Interviewer: The target is a helix-turn-helix transcriptional regulator from Serratia: MTLISPGYPKGIIVKLYVYSRCSTLIIKAIACIAKAENVHCIDMGDVKNHDGSISSCHGEKDNDCMLIDMRVPDFEFFSSQHFFSMIYRCRIILMPDRFCLPLACCLKNYHANISVLPPFNSIEILKNNFQGIEWLPPGGMALSRSKVNVINDLLGEVSTTVSARKMGVSRKTVYSHRNVAFAKMGIKSKEDMLAKFFS

The starting nanobody, numbered sequentially along its chain, is: QVQLVETGGGLVQAGGSLRLSCAASGNISSIYAMGWFRQAPGKQRELVAAISRGRIINYADSVKGRFTISRDNTKGSVYLQMNSLKPEDTAVYYCAAVASSSDGSLSRYWGRGTQVTVSS

This is the structural model for those sequences.
């Protein structure tokens, strides 16, 4: 049984816009899956080069869907308020790496039109469930918006003092948010996060 | 295609210094991180140091205080100053980058490596 949110009675997908910096092999695999489903697949390239473009490109039709490849080197972009604002109008499939899964879950909690693929076997799951992704991440996986904002500030080199002021909390709370967020992501520190870019 | 070319390896006595350099070239859109890995005979490749495009730096515990990584963003270059070298630092050193090419592909790129040998 494919589960579709009651508030979003979208039709079947007939056009898929792929925003991915994945290798050519992964993009070809997605295109093959779409072709087998009679879905027109359009490779849109890097989502960061399409300022405002997700909503303006094609995400407003019931039969359109966007697939977004979320890799940890791009965490700062995907955690930005700009990106959150861009995606709310669209039917979206998120394909996170294992470090971005808590962020993807955060996004899903705020936008009913978002489905999340697991960070492993994602191509096989997409192939078997193309018209309706039913995978549910483990409970407690999602980052809160506050924790997303703390990590985004850290990666953007916003000082702890400025980050705390923006949020109306103590610096101690900012450090606590950072530590909890990193634990959910499986990351020990900002230095370790940088090392994970090479994984 | 992005290419990484290492220079600066060689033979040095314990306590000595070497400076490794690596330049990225080709169709580069963005460089997210650069770094140095090393592999000694019979051992796994390990991270030595990495630097983001900002000011985040990771050092392996074994090299902290002795090695300094730096980056020239305008040249797409990364450097490793290796001081107080020990025989255990003997390895092939590989430059690495996490980058997107101008066609949008995100990948990890590796140099061919440069030998560092520290004699007793």
């Amino acid at each position: 049984m494919t589960l579709i949110s009651p508030g979003y009675p979208k039709g079947i997908i007939v056009k898929l816009y792929v925003y991915s910096r994945c290798s050519t092999l992964i993009i070809k695999a997605i295109a093959c899956i779409a072709k087998a489903e009679n879905v027109h697949c359009i490779d849109m390239g890097d989502v960061k080069n399409h300022d405002g473009s997700i909503s303006s490109c094609h995400g407003e039709k019931d039969n359109d869907c966007m697939l977004i490849d979320m890799r940890v080197p791009d965490f700062e972009f995907f955690s930005s308020q700009h990106f959150f604002s861009m995606i709310y109008r669209c039917r979206i499939i998120l394909m996170p790496d294992r470090f971005c899964l808590p962020l993807a879950c955060c996004l899903k909690n705020y936008h009913a039109n978002i489905s999340v693929l697991p960070p492993f076997n994602s191509i096989e799951i997409l192939k078997n469930n193309f018209q309706g992704i039913e995978w549910l991440p483990p409970g407690g996986m999602a980052l809160s918006r506050s924790k997303v904002n703390v990590i985004n500030d850290l990666l953007g080199e916003v000082s702890t003092t400025v980050s705390a002021r923006k949020m109306g909390v103590s610096r101690k709370t900012v450090y606590s948010h950072r530590n909890v967020a990193f634990a959910k992501m499986g990351i020990k520190s900002k230095e370790d996060m940088l090392a994970k870019f090479f994984s | 295609q992005v290419q990484l070319v290492e220079t600066g390896g060689g033979l040095v006595q314990a306590g000595g210094s070497l400076r490794l350099s690596c330049a990225a070239s080709g169709n580069i859109s963005s460089i997210y991180a650069m770094g140095w890995f090393r592999q000694a005979p019979g051992k796994q490749r390990e991270l030595v140091a990495a630097i983001s495009r900002g000011r985040i730096i990771n050092y392996a515990d074994s090299v902290k205080g002795r090695f300094t990584i730096s980056r020239d963003n305008t040249k797409g270059s990364v450097y490793l100053q290796m001081n107080s070298l020990k025989p255990e630092d003997t390895a092939v050193y590989y430059c690495a980058a996490v980058a997107s090419s101008s066609d949008g592909s995100l990948s990890r790129y590796w140099g061919r490596g440069t030998q560092v040998t520290v004699s007793s």

Designer: All structures and binding outcomes here are computed predictions, not measurements.

Interviewer: What does R108L, in the binder's CDR3, do?

Designer: Predicted binding is greatly reduced. The arginine rests against target F198 and S199 and hydrogen-bonds to their backbone. A leucine side chain cannot make those bonds, which may be why the variant has no reliable pose. The starting design remains our template, the best so far.

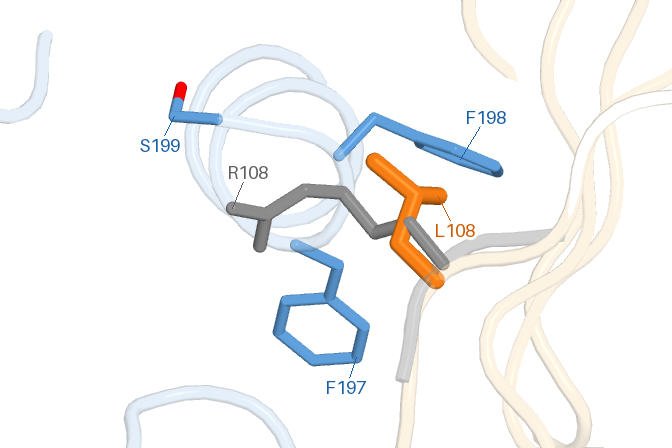
R108L overlaid on the earlier pose near target F197, F198 and S199, with the old side chain gray, the new one orange and target residues blue. Dashes in these pictures mark polar contacts in a single prediction; the text counts only contacts that most of the models share.

Interviewer: And R108L together with S101D, also in CDR3?

Designer: This too is predicted to bind far worse. Binder S101 has no stable contact to lose, and adding aspartate there does not restore a convincing pose.

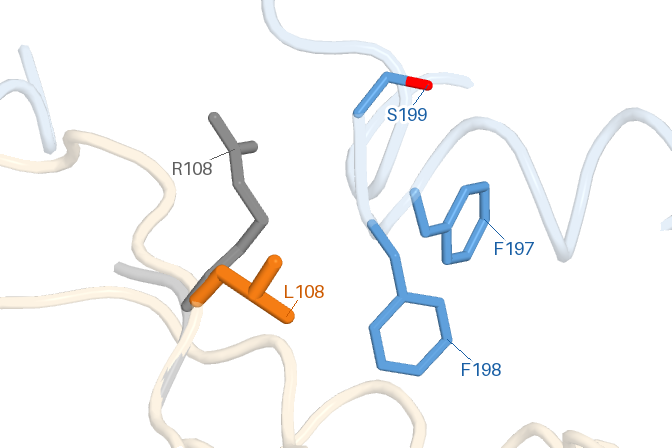
R108L overlaid on the earlier pose, beside target F197, F198 and S199.

Interviewer: How about Y32I in CDR1, R55G in CDR2 and D103Y in CDR3?

Designer: Predicted binding is reduced. Binder Y32 gives up hydrogen bonds to target R21, K48 and D74, and binder R55 loses its salt bridge to target E157. The pose shifts, and the new tyrosine only grazes target D51 and H82. The lost polar contacts plausibly matter, but no single substitution can be blamed.

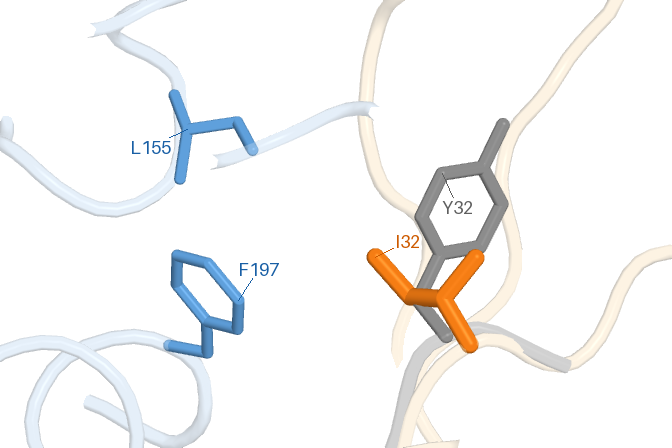
Y32I near target L155 and F197, with the old binder overlaid on the new pose.

Interviewer: What about R53I and R55Y in CDR2, with G104W in CDR3?

Designer: Predicted binding is essentially unchanged. In a shifted pose, the tryptophan lies against a hydrophobic target patch including I26, M95 and L126, while the isoleucine and tyrosine meet target R21 and K48. However, the salt bridge to target E157 disappears, as do binder Y32's bonds to target R21 and K48. Gains and losses may cancel, and the template stays.

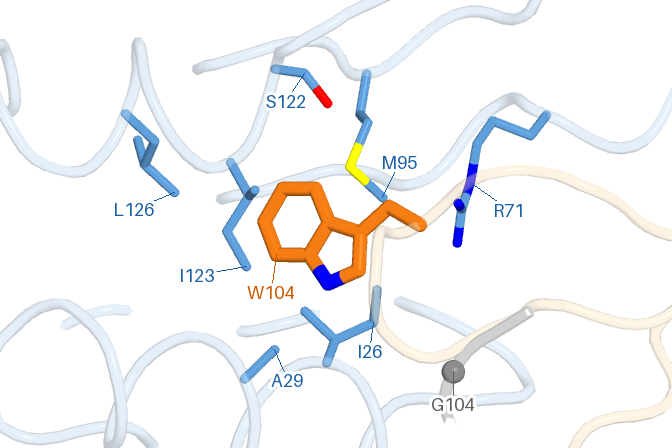
G104W among target I26, A29, M95, I123 and L126, with the old binder overlaid on the new pose.

Interviewer: The next round pairs N58R in CDR2 with S107N in CDR3. What happens?

Designer: The pair is predicted to be very damaging. Binder N58 sits against target E191 and hydrogen-bonds to its backbone, whereas binder S107 has no steady partner. Arginine may be too long to keep that bond, though there is no trustworthy pose to confirm this.

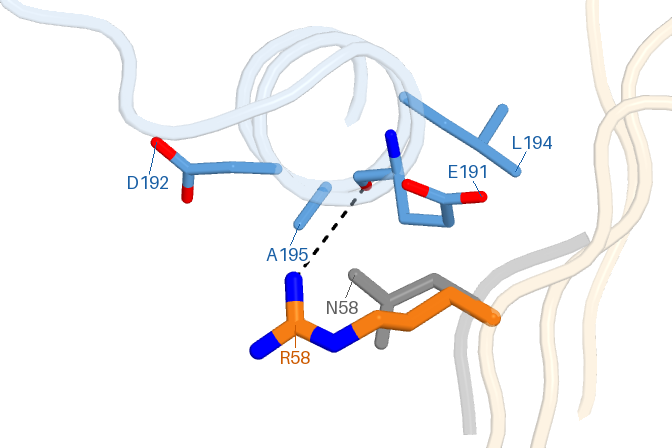
N58R beside target E191, D192, L194 and A195.

Interviewer: And R53K with I57Y, both in CDR2?

Designer: Predicted binding falls sharply. Binder R53 has no stable contact and I57 only brushes the target's E191 and L194. The variant cannot be placed with confidence, and the contacts do not explain the loss.

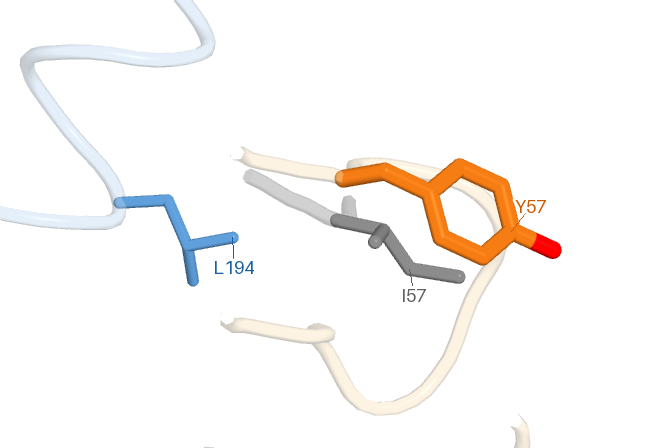
I57Y beside target L194.

Interviewer: What do S100R and D103W do in CDR3?

Designer: They are predicted to improve binding. Binder position 100 trades a hydrogen bond to target R21 for salt bridges with the acidic target residues D74 and E76. At binder position 103, an unengaged aspartate becomes a large ring nestled against target Y19, V47, I54, F77 and M86, a mostly hydrophobic surface. The pose shifts and binder Y32 loses its hydrogen bonds, but the gains apparently outweigh that. Both substitutions enter the template, their separate contributions unknown.

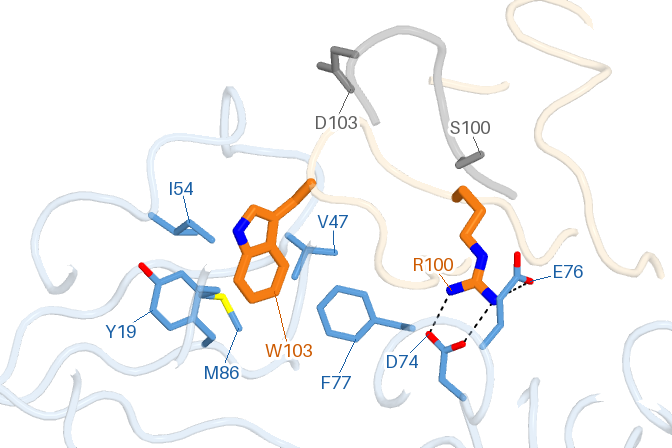
D103W and S100R with target Y19, V47, I54, D74, E76, F77 and M86, the old binder overlaid on the new pose.

Interviewer: On that template, what of R55Y in CDR2 with S101N and G104D in CDR3?

Designer: The variant is predicted to bind much worse. Binder position 55 loses its backbone hydrogen bond to target E157, and binder R100 loses its salt bridge to target D74. The asparagine finds no partner, while the aspartate skims target E76 and F77, where the neighboring negative charge may repel it.

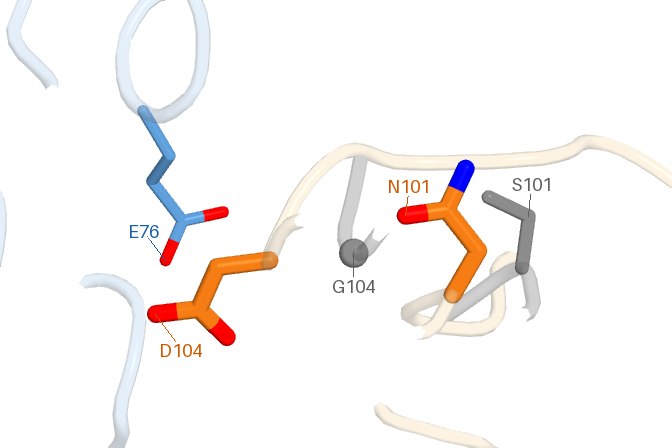
G104D and S101N near target E76, with the old binder overlaid on the new pose.

Interviewer: How do A96V, R100L and L106W, all in CDR3, fare?

Designer: Predicted binding is strongly reduced. The valine keeps contact with target F198, and the tryptophan hydrogen-bonds to the backbone of target P73, but leucine cannot form the salt bridges to target D74 and E76. Their loss is a likely cause, although the pose also moves and the three effects cannot be separated.

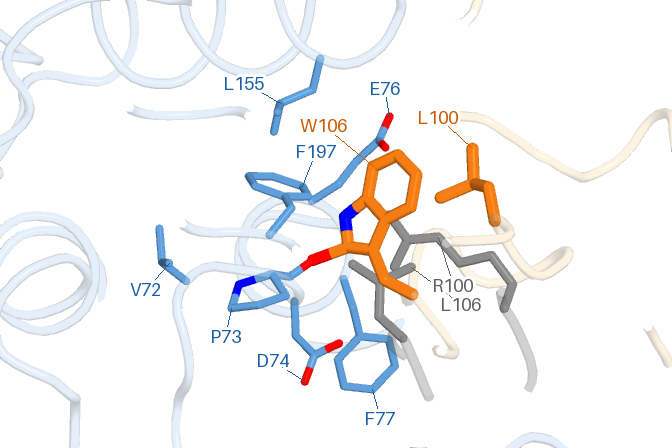
L106W and R100L near target P73, D74, E76 and F197.

Interviewer: What about S107N alone?

Designer: It is predicted to be tolerated, with no clear gain. The serine lightly touches target R21 and K48, and the asparagine just reaches target R21, so this polar swap seems peripheral. The template keeps serine.

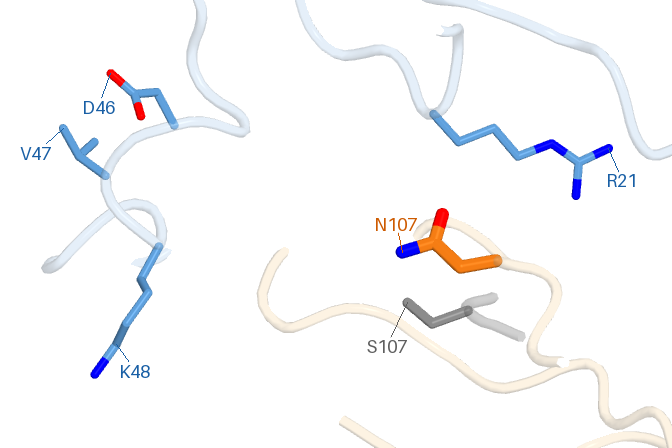
S107N near target R21, D46, V47 and K48.

Interviewer: And A50W in CDR2?

Designer: That is predicted to be severely damaging. The alanine's methyl group fits against target L194 and F198. Tryptophan probably finds no room against this helix, and no dependable pose emerges.

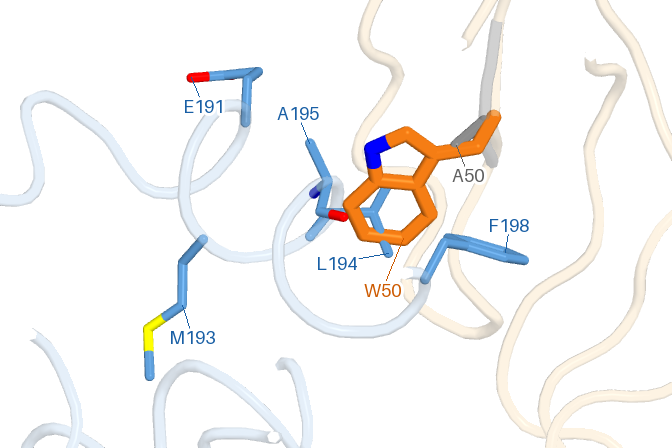
A50W overlaid on the earlier pose, beside target E191, L194, A195 and F198.

Interviewer: What does S105L do in CDR3?

Designer: Predicted binding is improved. Serine contacts target F77 alone, whereas leucine also reaches target D74 and F78. A larger nonpolar side chain plausibly covers those aromatic rings better. Nearby, binder L106 exchanges contact with target F197 for target V72. S105L joins the template.

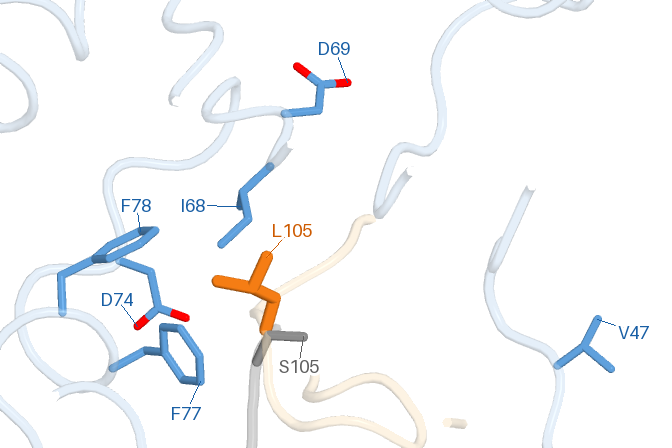
S105L beside target D74, F77 and F78.

Interviewer: What happens with S101D, S107N and R108L together in CDR3?

Designer: The design is predicted to bind better, and becomes the template. The aspartate hydrogen-bonds to target Y19, and binder W103 gains a bond to the backbone of target M44. The new leucine keeps contact with target F198 without arginine's backbone bonds, the asparagine makes only glancing contact, and binder L105 lets go of target D74 and F78. S101D with R108L is predicted to be very damaging in the starting design, so their effect seems to depend on the surrounding loop and its pose.

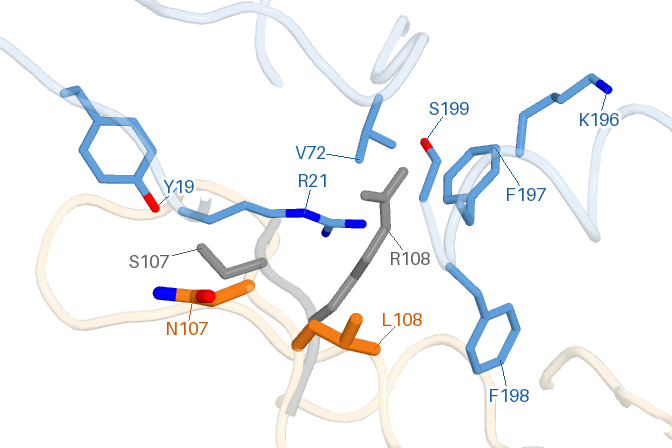
R108L and S107N near target Y19, R21, F197, F198 and S199.

Interviewer: How about S52T and N58S in CDR2, with S102N in CDR3?

Designer: Predicted binding is reduced. The threonine stays against target L194 and adds a hydrogen bond to target E157, while the new serine preserves the bond to target E191's backbone. But binder position 102 loses its hydrogen bond to target H50, and binder I56 loses contact with target E191. Those losses may tip the balance.

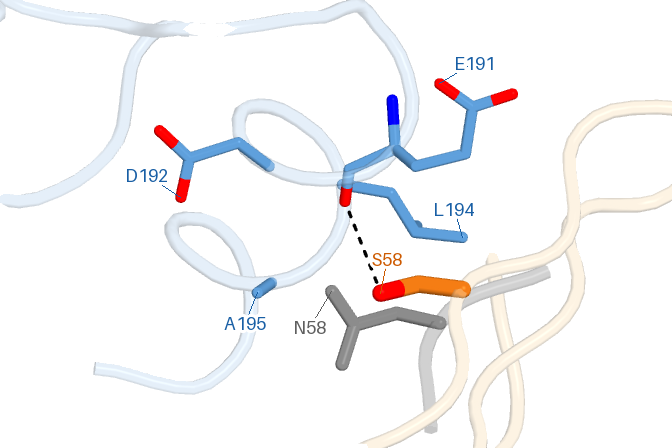
N58S beside target E191, D192, L194 and A195.

Interviewer: And A33F in CDR1, with V98K and N107D in CDR3?

Designer: This combination is predicted to bind worse. The phenylalanine reaches target L194, F197 and F198, and the aspartate forms a salt bridge with target R21. Yet binder Y32, S52 and I56 each lose a packing contact, and the lysine, though bonded to target F197's backbone, brings charge to a hydrophobic surface. The bulkier residues may disturb an already close fit.

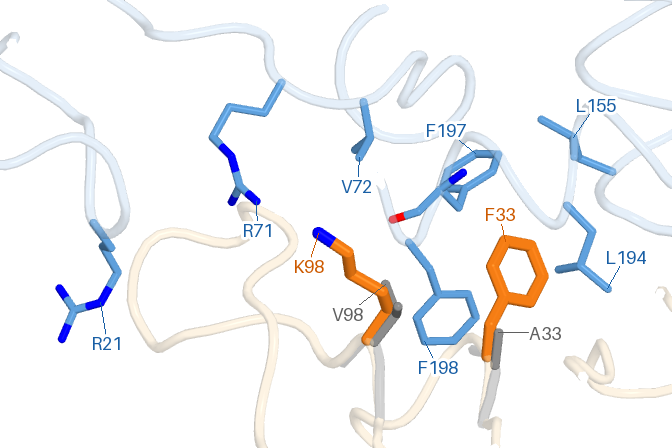
V98K and A33F near target V72, L194, F197 and F198.

Interviewer: What does L108R, restoring the original CDR3 residue, do?

Designer: Predicted binding is reduced. Arginine hydrogen-bonds to the backbone of target F197, F198 and S199, but lies close to the positive target residues R21 and R71. Binder S102 and W103 also lose their bonds to target H50 and M44, respectively. Repulsion may outweigh the regained bonds in this pose. This single substitution shows that the predictions prefer leucine here, opposite to their preference in the starting design.

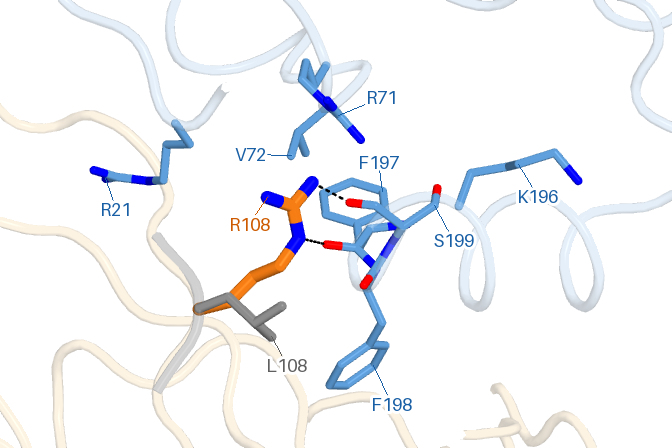
L108R near target R21, R71, F197, F198 and S199.

Interviewer: Which design is best overall?

Designer: The one carrying S100R, S101D, D103W, S105L, S107N and R108L, all in CDR3. It is predicted to bind far better than the start, with a confidently modelled interface: QVQLVETGGGLVQAGGSLRLSCAASGNISSIYAMGWFRQAPGKQRELVAAISRGRIINYADSVKGRFTISRDNTKGSVYLQMNSLKPEDTAVYYCAAVARDSWGLLNLYWGRGTQVTVSS

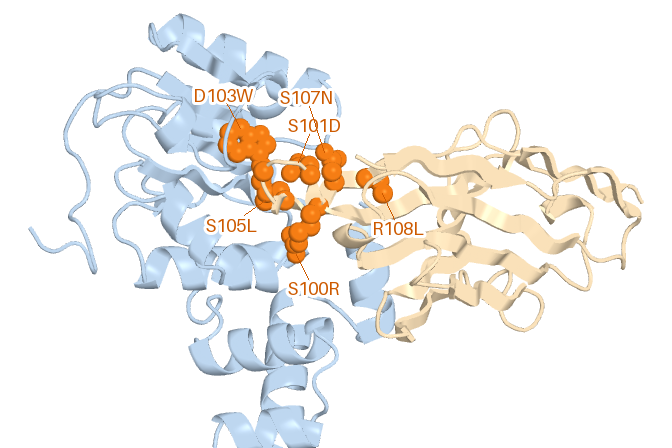
The whole final complex, with the target pale blue, the binder pale orange and side chains that differ from the start as orange spheres.

Interviewer: So what does this target want from a binder?

Designer: The predictions favor a close, largely nonpolar fit around target L194, A195, F197 and F198. The binder supplies it through small residues at A33, A50, A96 and V98, supported by Y32 and framework F37 and L47. Alongside, a short polar side chain at binder position 58 bonds to target E191's backbone.

In CDR3, they favor a positive residue at 100 for target D74 and E76, together with a large aromatic at 103 for the patch around target Y19, V47 and I54. Leucine at binder 105 suits target F77, and short polar residues at binder 101 and 102 reach target Y19 and H50. With that loop in place, leucine at binder 108 suits target F198.

They disfavor bulk at binder 50 and, in the remodelled loop, positive charge at 108. Combinations that break binder R100's salt bridges also fare poorly. Since a new contact can cost existing ones, each substitution needs judging in the design that will carry it.